Redesigning a nanobody against an acidic, greasy helix

A helix that is both oily and acidic is an awkward surface to bind. The site here, on a polyketide cyclase from Pseudomonadota (the sequence may be one domain of it), is mostly helical. Valine, leucine, alanine and tryptophan offer greasy contact, but aspartate and glutamates sit among them, and an arginine lies on a neighboring strand. A binder has to cover the greasy patches without burying the charges unanswered. The binder is a nanobody, a single antibody domain that makes most of its contacts through three loops, CDR1 to CDR3.

All structures and effects described here were computed from modelled interfaces; none was measured in an experiment.

Target sequence: MYHSRTISITIDQNWQDIYEAYWRPQDFPKWASGLSRSVLTHDGVRWHAEGPEGTVSIRFTEHNQFGIMDHYVRVNDGPEIYVPLRVIQNGDGAEVQLTLFQQAGMSDVKFLADAEWVEQDLLTLKLLASPDAAV
Starting nanobody sequence: QVQLVESGGGLVQAGGSLRLSCAASGFTFPIILMAWYRQAPGKEREWVAAITTLLGDKKYADSVKGRFTISRDNAKNTVYLQMNSLKPEDTAVYYCYVDARGEYWGQGTQVTVSA

Predicted complex (target, then binder):
Amino acid sequence: MYHSRTISITIDQNWQDIYEAYWRPQDFPKWASGLSRSVLTHDGVRWHAEGPEGTVSIRFTEHNQFGIMDHYVRVNDGPEIYVPLRVIQNGDGAEVQLTLFQQAGMSDVKFLADAEWVEQDLLTLKLLASPDAAV
Amino acid sequence: QVQLVESGGGLVQAGGSLRLSCAASGFTFPIILMAWYRQAPGKEREWVAAITTLLGDKKYADSVKGRFTISRDNAKNTVYLQMNSLKPEDTAVYYCYVDARGEYWGQGTQVTVSA
């Protein structure tokens, strides 16, 4: 059992609209800094990109009615890491939540940094989802 | 140019206090996390404390919990380490560390705690 941290952000937009705008693998690089403007390529099974720590291989959740954007990440030949990501209803708006699990051998400093990156990524998603982001 | 300027080290009696500062400048990417590490003679560099920028999370090595406090001034990009109840085993060179899409280290400041 891993130490965990859930990072959450509230977005004042309909949760289904957010999910439908961002659920596709090709949408993740728009906000997720680990994929930052990378070209995702698909080999028929998994998506691949070059990241700061090496080659990234990702398995995404298919389109669904539940706001599930869970994905499974492998860096190089390392272990597959589960990344739960959910878009849930919060009244007329949305709550977007990502849970990090501190992997075996991961330092506390690295885990704190990863949580901070997630916070920045979710803030980016919030800005992109805003109808007034460009003004 | 990226610069990390540490200050506040020195000689202090056991039970005393010191405050370290590290001013960061010249970064073109957002600072994610600032931290302090230390290295005693003949030992490997070890992590002491860290603080994150947006979340404001703080974490401490077990050996310093309750005695050391990390804090920061975001407007000045400066991290502090308040070191109280100092022990001779806290004697080390203390290094400022910044994560900003890369790892950046200060030159270090000596802390010496006499018995």
């Amino acid at each position: 059992m891993y130490h965990s941290r859930t990072i959450s952000i509230t977005i004042d937009q309909n949760w289904q609209d957010i999910y439908e705008a961002y659920w596709r693998p090709q949408d993740f690089p728009k906000w997720a800094s680990g994929l930052s403007r990378s070209v995702l390529t698909h080999d028929g099974v998994r998506w691949h990109a070059e990241g700061p720590e090496g080659t990234v291989s990702i398995r995404f959740t298919e389109h669904n009615q539940f706001g599930i954007m869970d994905h499974y990440v492998r860096v190089n030949d390392g272990p597959e890491i589960y990344v739960p990501l959910r878009v849930i209803q919060n009244g007329d708006g949305a709550e977007v939540q990502l849970t990090l699990f501190q992997q075996a051998g991961m330092s506390d400093v690295k885990f704190l940094a990863d949580a901070e990156w997630v916070e920045q990524d979710l803030l980016t998603l919030k800005l992109l989802a805003s109808p007034d982001a460009a003004v | 140019q990226v610069q990390l300027v540490e200050s506040g080290g020195g000689l202090v009696q056991a039970g005393g206090s010191l405050r370290l500062s590290c001013a960061a400048s010249g970064f073109t990417f957002p600072i994610i996390l600032m931290a302090w590490y230390r290295q005693a003679p003949g030992k490997e560099r070890e992590w002491v404390a860290a603080i994150t920028t947006l979340l404001g999370d703080k974490k401490y090595a077990d050996s310093v919990k309750g005695r050391f406090t990390i804090s920061r001034d975001n407007a000045k990009n400066t991290v502090y380490l308040q070191m109280n109840s100092l022990k001779p085993e806290d004697t080390a060179v203390y290094y400022c560390y910044v994560d900003a899409r890369g790892e950046y280290w200060g030159q270090g400041t000596q802390v010496t705690v006499s018995a």

Residues are numbered sequentially along each chain, not by an antibody scheme. In the starting model, CDR2 did much of the work: binder T52, T53, L54 and L55 all met target E116, while D57 paired with target R5. In CDR1, I32 and L33 covered greasy parts of the helix. This design was the first lead, and each mutant was compared with the lead of its moment.

The first mutant was L33->G/D57->H/Y97->L. In the lead, L33 packed against target V109, L112 and A113, D57 formed a salt bridge with target R5, and Y97 in CDR3 only grazed V109. Together the substitutions are predicted to be severely damaging, and the lead stayed as it was. The model found no dependable placement for the mutant, so its new contacts cannot be read. Losing the acid opposite R5 and the leucine's bulk probably both hurt.

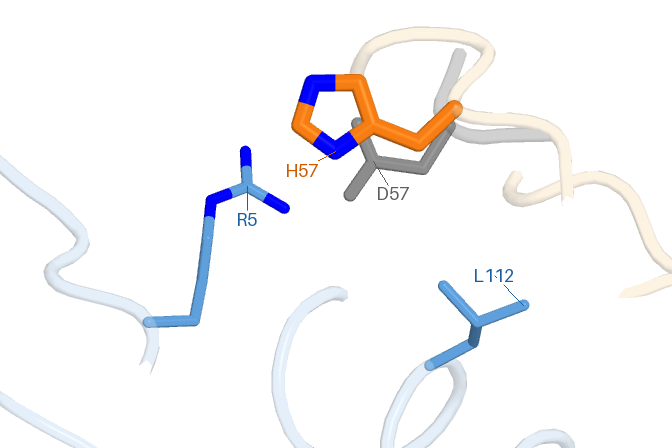
D57->H laid onto the earlier pose beside target R5 and L112, with the old side chain gray, the new one orange and the target blue. Each close-up shows one of several predicted models, with close polar atoms joined by dashes; some don't hold up in repeat predictions, and the text doesn't count them.

Next came L33->S/T52->F/L55->E. T52 had packed on target L112 and E116 and hydrogen-bonded to E116; L55 had packed on A115 and E119, with its backbone hydrogen-bonded to E116. The calculation strongly disfavored this mutant, again without a trustworthy pose, and the lead was kept. A likely factor is that L55->E brings a negative charge toward target glutamates.

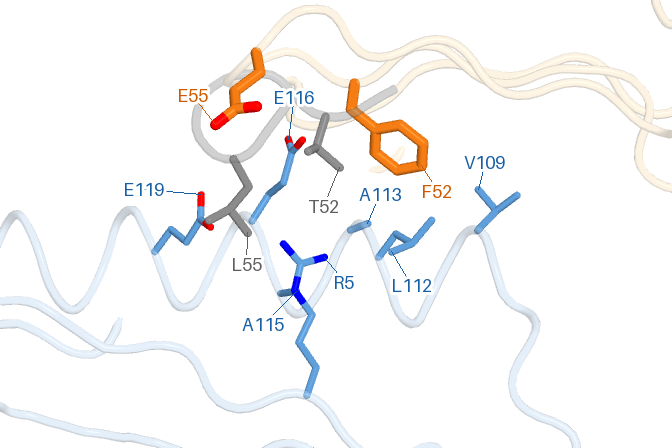
T52->F and L55->E near target L112, A115, E116 and E119.

The mutant L54->G/L55->G/Y97->R stripped two neighboring CDR2 side chains. L54 had packed on target E116, E119 and Q120, and its backbone, like that of L55, had bonded to E116. By the model, this version is far less likely to bind, so the lead did not change. No reliable contacts emerged, but glycine has no side chain with which to cover the helix, which may be much of the trouble.

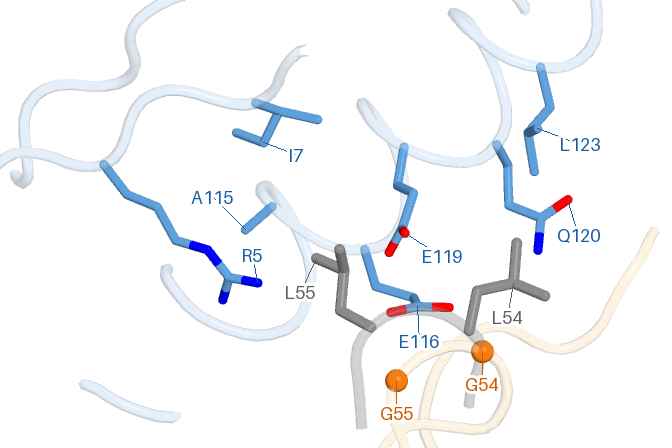
L54->G and L55->G near target A115, E116, E119 and Q120.

L33->V/T53->R/L55->I made two mild changes and one drastic one. T53 had met target E116 through a backbone hydrogen bond. The set is computed to be highly unfavorable, and the lead remained in place. With no settled pose, the contacts cannot say which substitution was responsible.

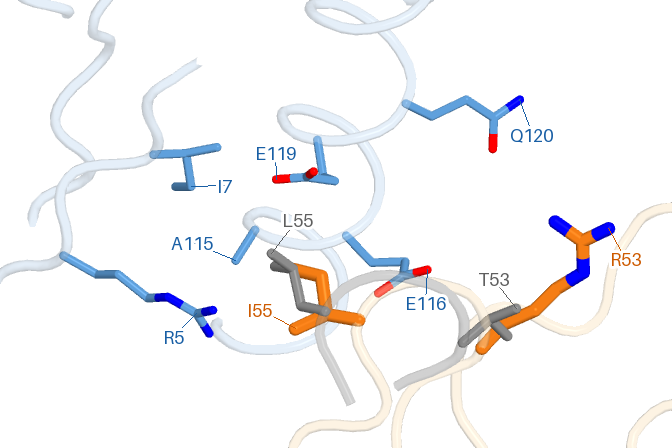
T53->R and L55->I near target A115, E116, E119 and Q120.

In I32->K/L55->F/Y97->E, a lysine replaced the CDR1 isoleucine that had packed on target A113, E116 and W117. The modelled interaction became much weaker, and the lead was retained. The pose was again unreliable. Lysine might have been expected to welcome E116, but any such gain did not rescue the combination.

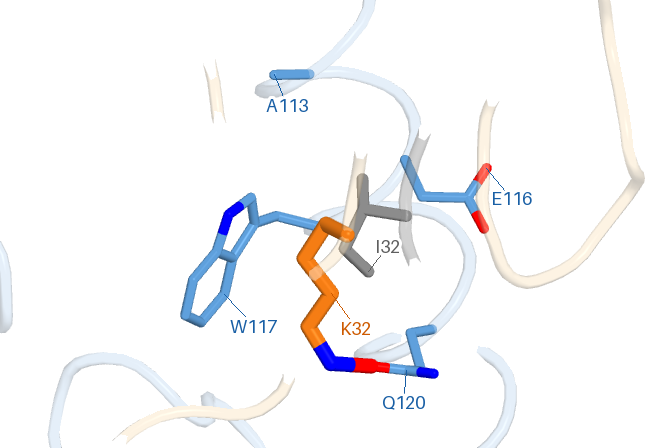
I32->K near target A113, E116 and W117.

The mutant I31->E/I32->F/L54->F placed aromatic rings in CDR1 and CDR2. I31 had only brushed target Q120. This one is predicted to be damaging, though less drastically than the earlier mutants, and it was not carried forward. Here the contacts were readable: E31 touched nothing steadily, F32 gained Q120 but lost A113, and F54 kept its backbone bond to E116 but lost E119. Larger rings, it seems, did not bring better coverage.

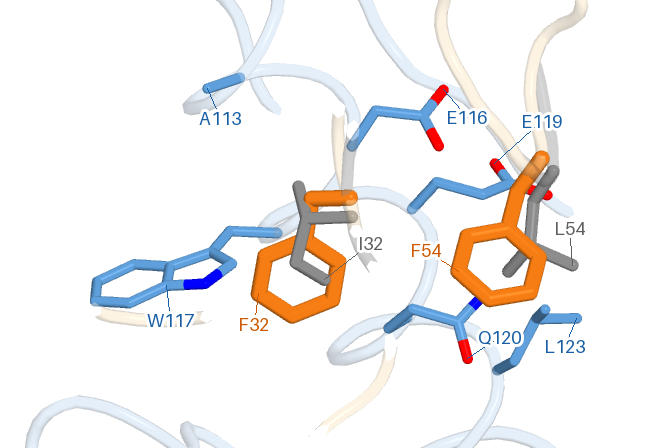
I32->F and L54->F near target A113, E116, W117, E119 and Q120.

P30->G/T53->A trimmed two side chains. P30 had made only a slight contact with target Q120, and T53 held its backbone bond to E116. The calculation disfavored the pair, and the lead stood. G30 lost its steady contact, while A53 merely skimmed E116, without the hydrogen bond. Since both loops changed, the loss cannot be assigned to either one.

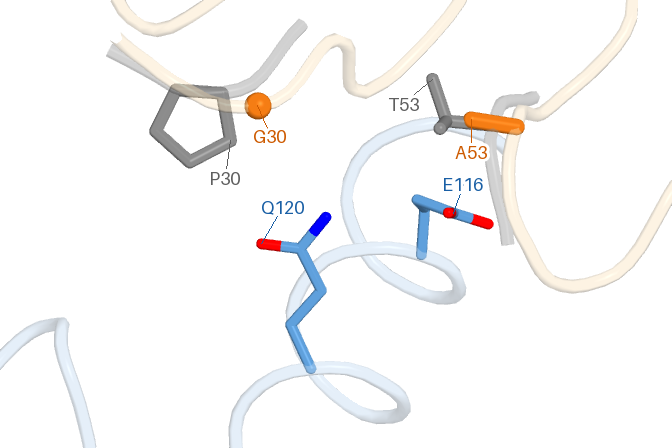
P30->G and T53->A near target Q120 and E116.

I32->Y/L33->E/K59->Y changed two greasy CDR1 residues and a CDR2 lysine that had packed on target D108. This mutant is predicted to bind far less well, and the lead was kept. No firm pose was found. An acid at position 33, which had faced V109, L112 and A113, would probably be costly to bury.

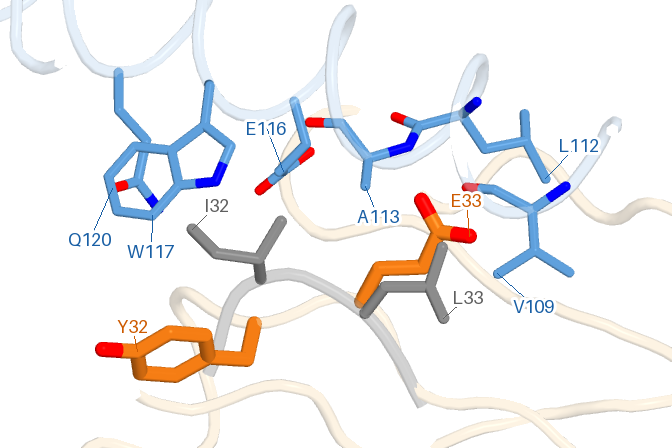
I32->Y and L33->E laid onto the earlier pose near target V109, L112, A113 and W117.

With P30->E/I32->M/L55->Y, position 32 stayed greasy while position 55 received a large, polar-tipped ring. The result is computed to be strongly unfavorable, leaving the lead untouched. Its placement was too uncertain to interpret, though an added negative charge at position 30 is unlikely to help near acidic E116.

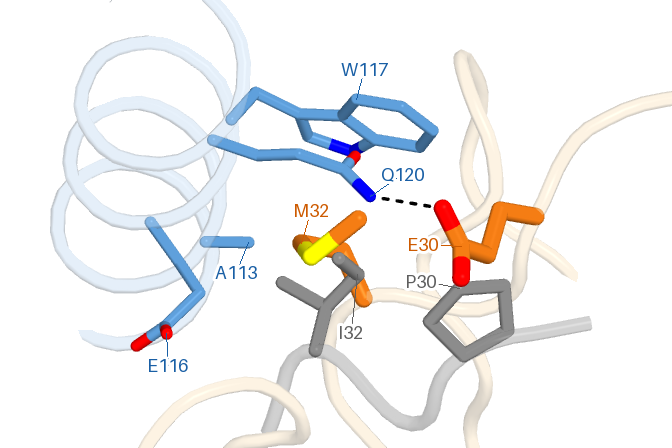
P30->E and I32->M near target E116, W117 and Q120.

I32->H/D99->Y altered CDR1 and CDR3 together. I32 still packed on target A113, E116 and W117, while D99 barely reached A113. The pair is predicted to be advantageous, and this mutant became the current lead. H32 kept E116 and W117; Y99 hydrogen-bonded to target E53 and packed on K110, A113 and W117. Replacing an acid with an aromatic residue that can also hydrogen-bond plausibly suits this mixed surface, although the two substitutions were not separated.

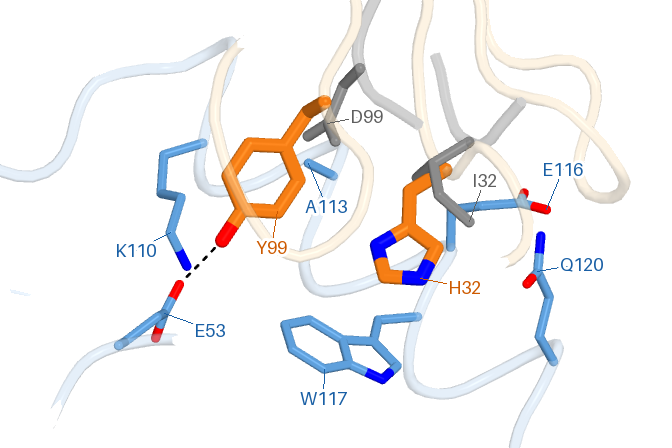
I32->H and D99->Y near target E53, A113, E116 and W117.

From that lead, I31->P/L33->V was tried. I31 now made a backbone hydrogen bond to target Q120, and L33 still packed on V109, L112 and A113. The model rates the mutant much less likely to bind, so the lead held. P31 scarcely touched Q120, and V33 lost V109. H32 gained a hydrogen bond to Q120, but evidently that was not enough.

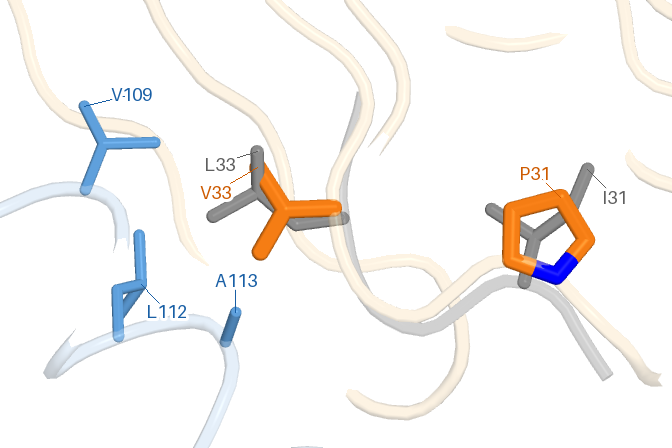
I31->P and L33->V near target V109, L112 and A113.

I31->P/L33->V/M34->E repeated those two substitutions and added a third, at a CDR1 position with no steady target contact. This mutant is favored by the calculation and became the current lead. P31 now kept the backbone bond to Q120, V33 packed on V109 and A113, and L55 reached target I7. Because only M34->E separates this mutant from the previous one, it accounts for the reversal in this setting. E34 itself touched nothing on the target, so its effect must be indirect, and the contacts do not show how it works.

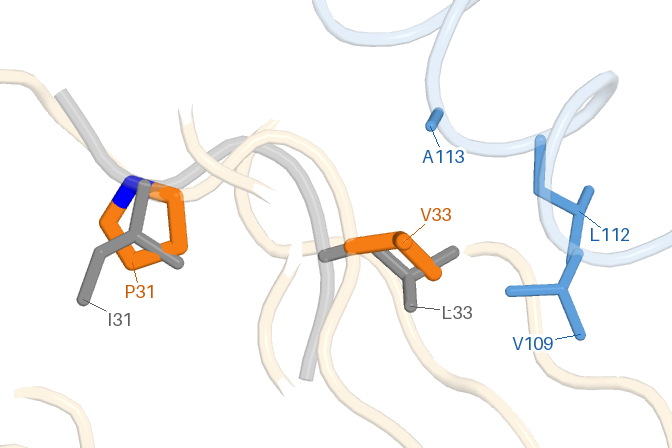
I31->P and L33->V, in the mutant that also carries M34->E, near target V109, L112 and A113.

T53->Y/L54->I/L55->K returned to CDR2. In the current lead, L54 also packed on target L123, and L55 on I7, A115, E116 and E119. The modelled interaction weakened greatly, and the lead was unchanged. Y53 lost its backbone bond to E116, I54 lost E119 and L123, and K55 kept E119 but gave up I7 and A115. A charged lysine probably replaces leucine's greasy contacts poorly, even beside glutamates.

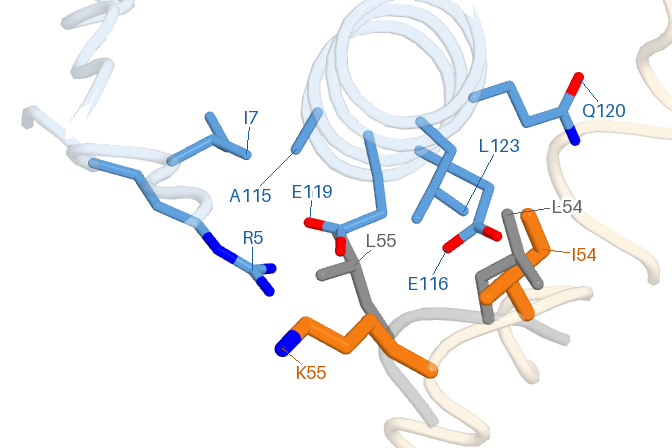
L54->I and L55->K near target I7, A115, E119 and L123.

P30->G/K59->L/R101->M followed. P30 packed on target Q120, K59 formed a salt bridge with D108, and R101 in CDR3 hydrogen-bonded to S33 while packing on P52 and W117. The set is predicted to be severely damaging, and the lead stayed. No dependable pose resulted, but removing the positive charge opposite D108 is a likely cost.

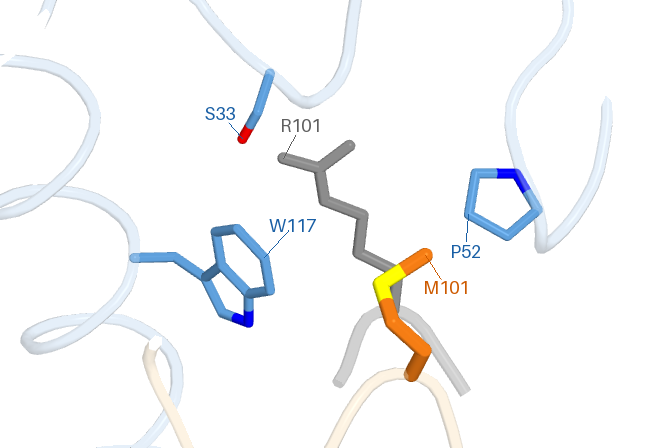
R101->M near target S33, P52 and W117.

T52->H/L54->W/L55->H enlarged or polarized three adjacent CDR2 residues, all of which packed against the helix. By the model, binding becomes far less likely, and the lead was retained. The pose was unsettled, so the contacts cannot separate the three effects.

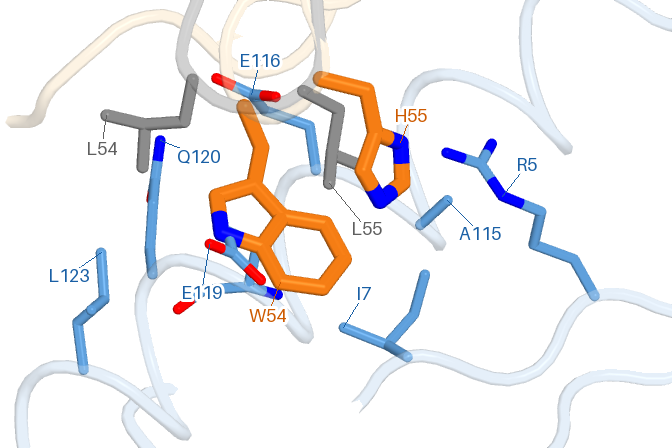
L54->W and L55->H laid onto the earlier pose near target A115, E116, E119 and L123.

T53->V/G56->K/R101->M brought back the methionine in different company. T53 held its backbone bond to target E116, G56 had no steady contact, and R101 made the contacts already described. The combination is computed to be favorable and became the current lead. V53 kept the backbone bond, K56 still touched nothing steadily, and M101 packed on S33, P52 and W117. Methionine's greasy, flexible side chain may suit P52 and W117, but the gain belongs to the set.

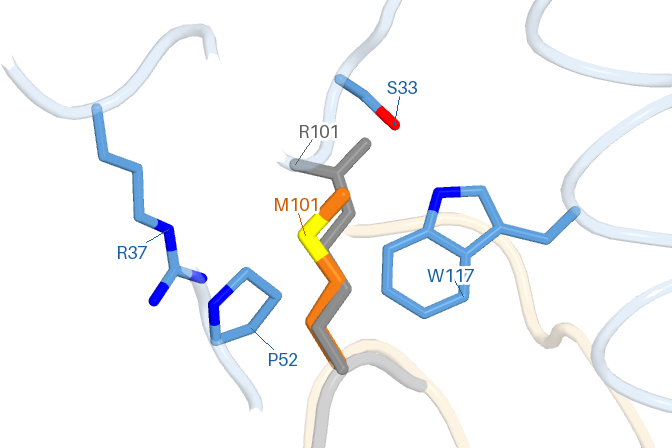
R101->M, in the mutant with T53->V and G56->K, near target S33, P52 and W117.

L55->N/Y99->M tested both a CDR2 anchor and the CDR3 tyrosine, which bonded to target E53 and packed on E53 and W117. The calculation disfavored it heavily, and the lead was not replaced. N55 kept only a hydrogen bond to E119, while M99 lost E53 and W117 for K110 and A113. Giving up so much greasy and aromatic contact likely explains much of the drop.

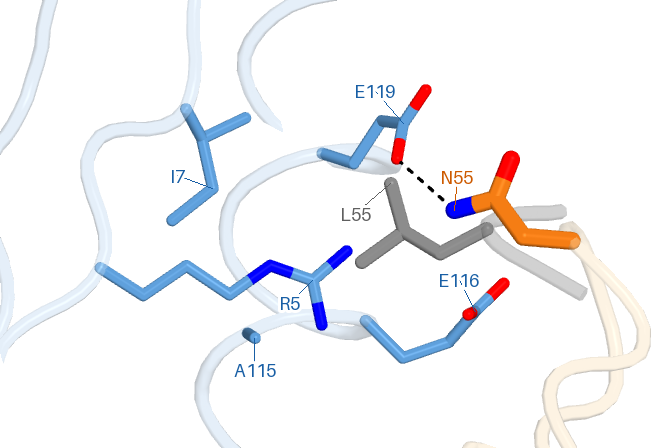
L55->N near target I7, A115, E116 and E119.

The best design overall is therefore the mutant that introduced V53, K56 and M101, on top of P31, H32, V33, E34 and Y99. It is predicted to bind far better than the start, with a confidently modelled interface.

Final nanobody sequence: QVQLVESGGGLVQAGGSLRLSCAASGFTFPPHVEAWYRQAPGKEREWVAAITVLLKDKKYADSVKGRFTISRDNAKNTVYLQMNSLKPEDTAVYYCYVYAMGEYWGQGTQVTVSA

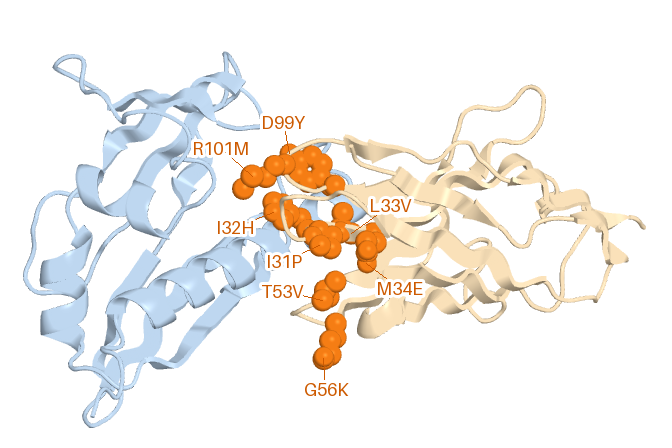
The whole final complex, with the target pale blue, the binder pale orange and the changed side chains as orange spheres.

The predictions favor a greasy CDR2 ridge on this target. L55 spans target I7, A115, E116 and E119, and every mutant that replaced it fared far worse, whether the newcomer was small, charged, polar, aromatic or merely isoleucine. Each also carried other substitutions, so the case is strong but not isolated. L54 likewise looks best left as leucine. At position 53, valine came with a gain and kept the backbone bond to E116; alanine, arginine and tyrosine came with losses.

Charges need partners: D57 opposite target R5, and K59 opposite D108. The mutants that removed them did badly, though never through that change alone. In CDR1, position 33 wants a modest greasy side chain, and valine's success depended on E34. H32 and Y99 arrived together, combining ring contacts with W117 and hydrogen bonds to Q120 and E53. At position 101, methionine appeared in both a failed and a favored set, so its neighbors matter.

What to avoid, on these predictions, is glycine or charge in place of the greasy contacts, new acids facing the helix's glutamates, and the assumption that a larger ring covers more. A residue that touches nothing can still matter, as E34 did, so a substitution is best judged in the company it keeps.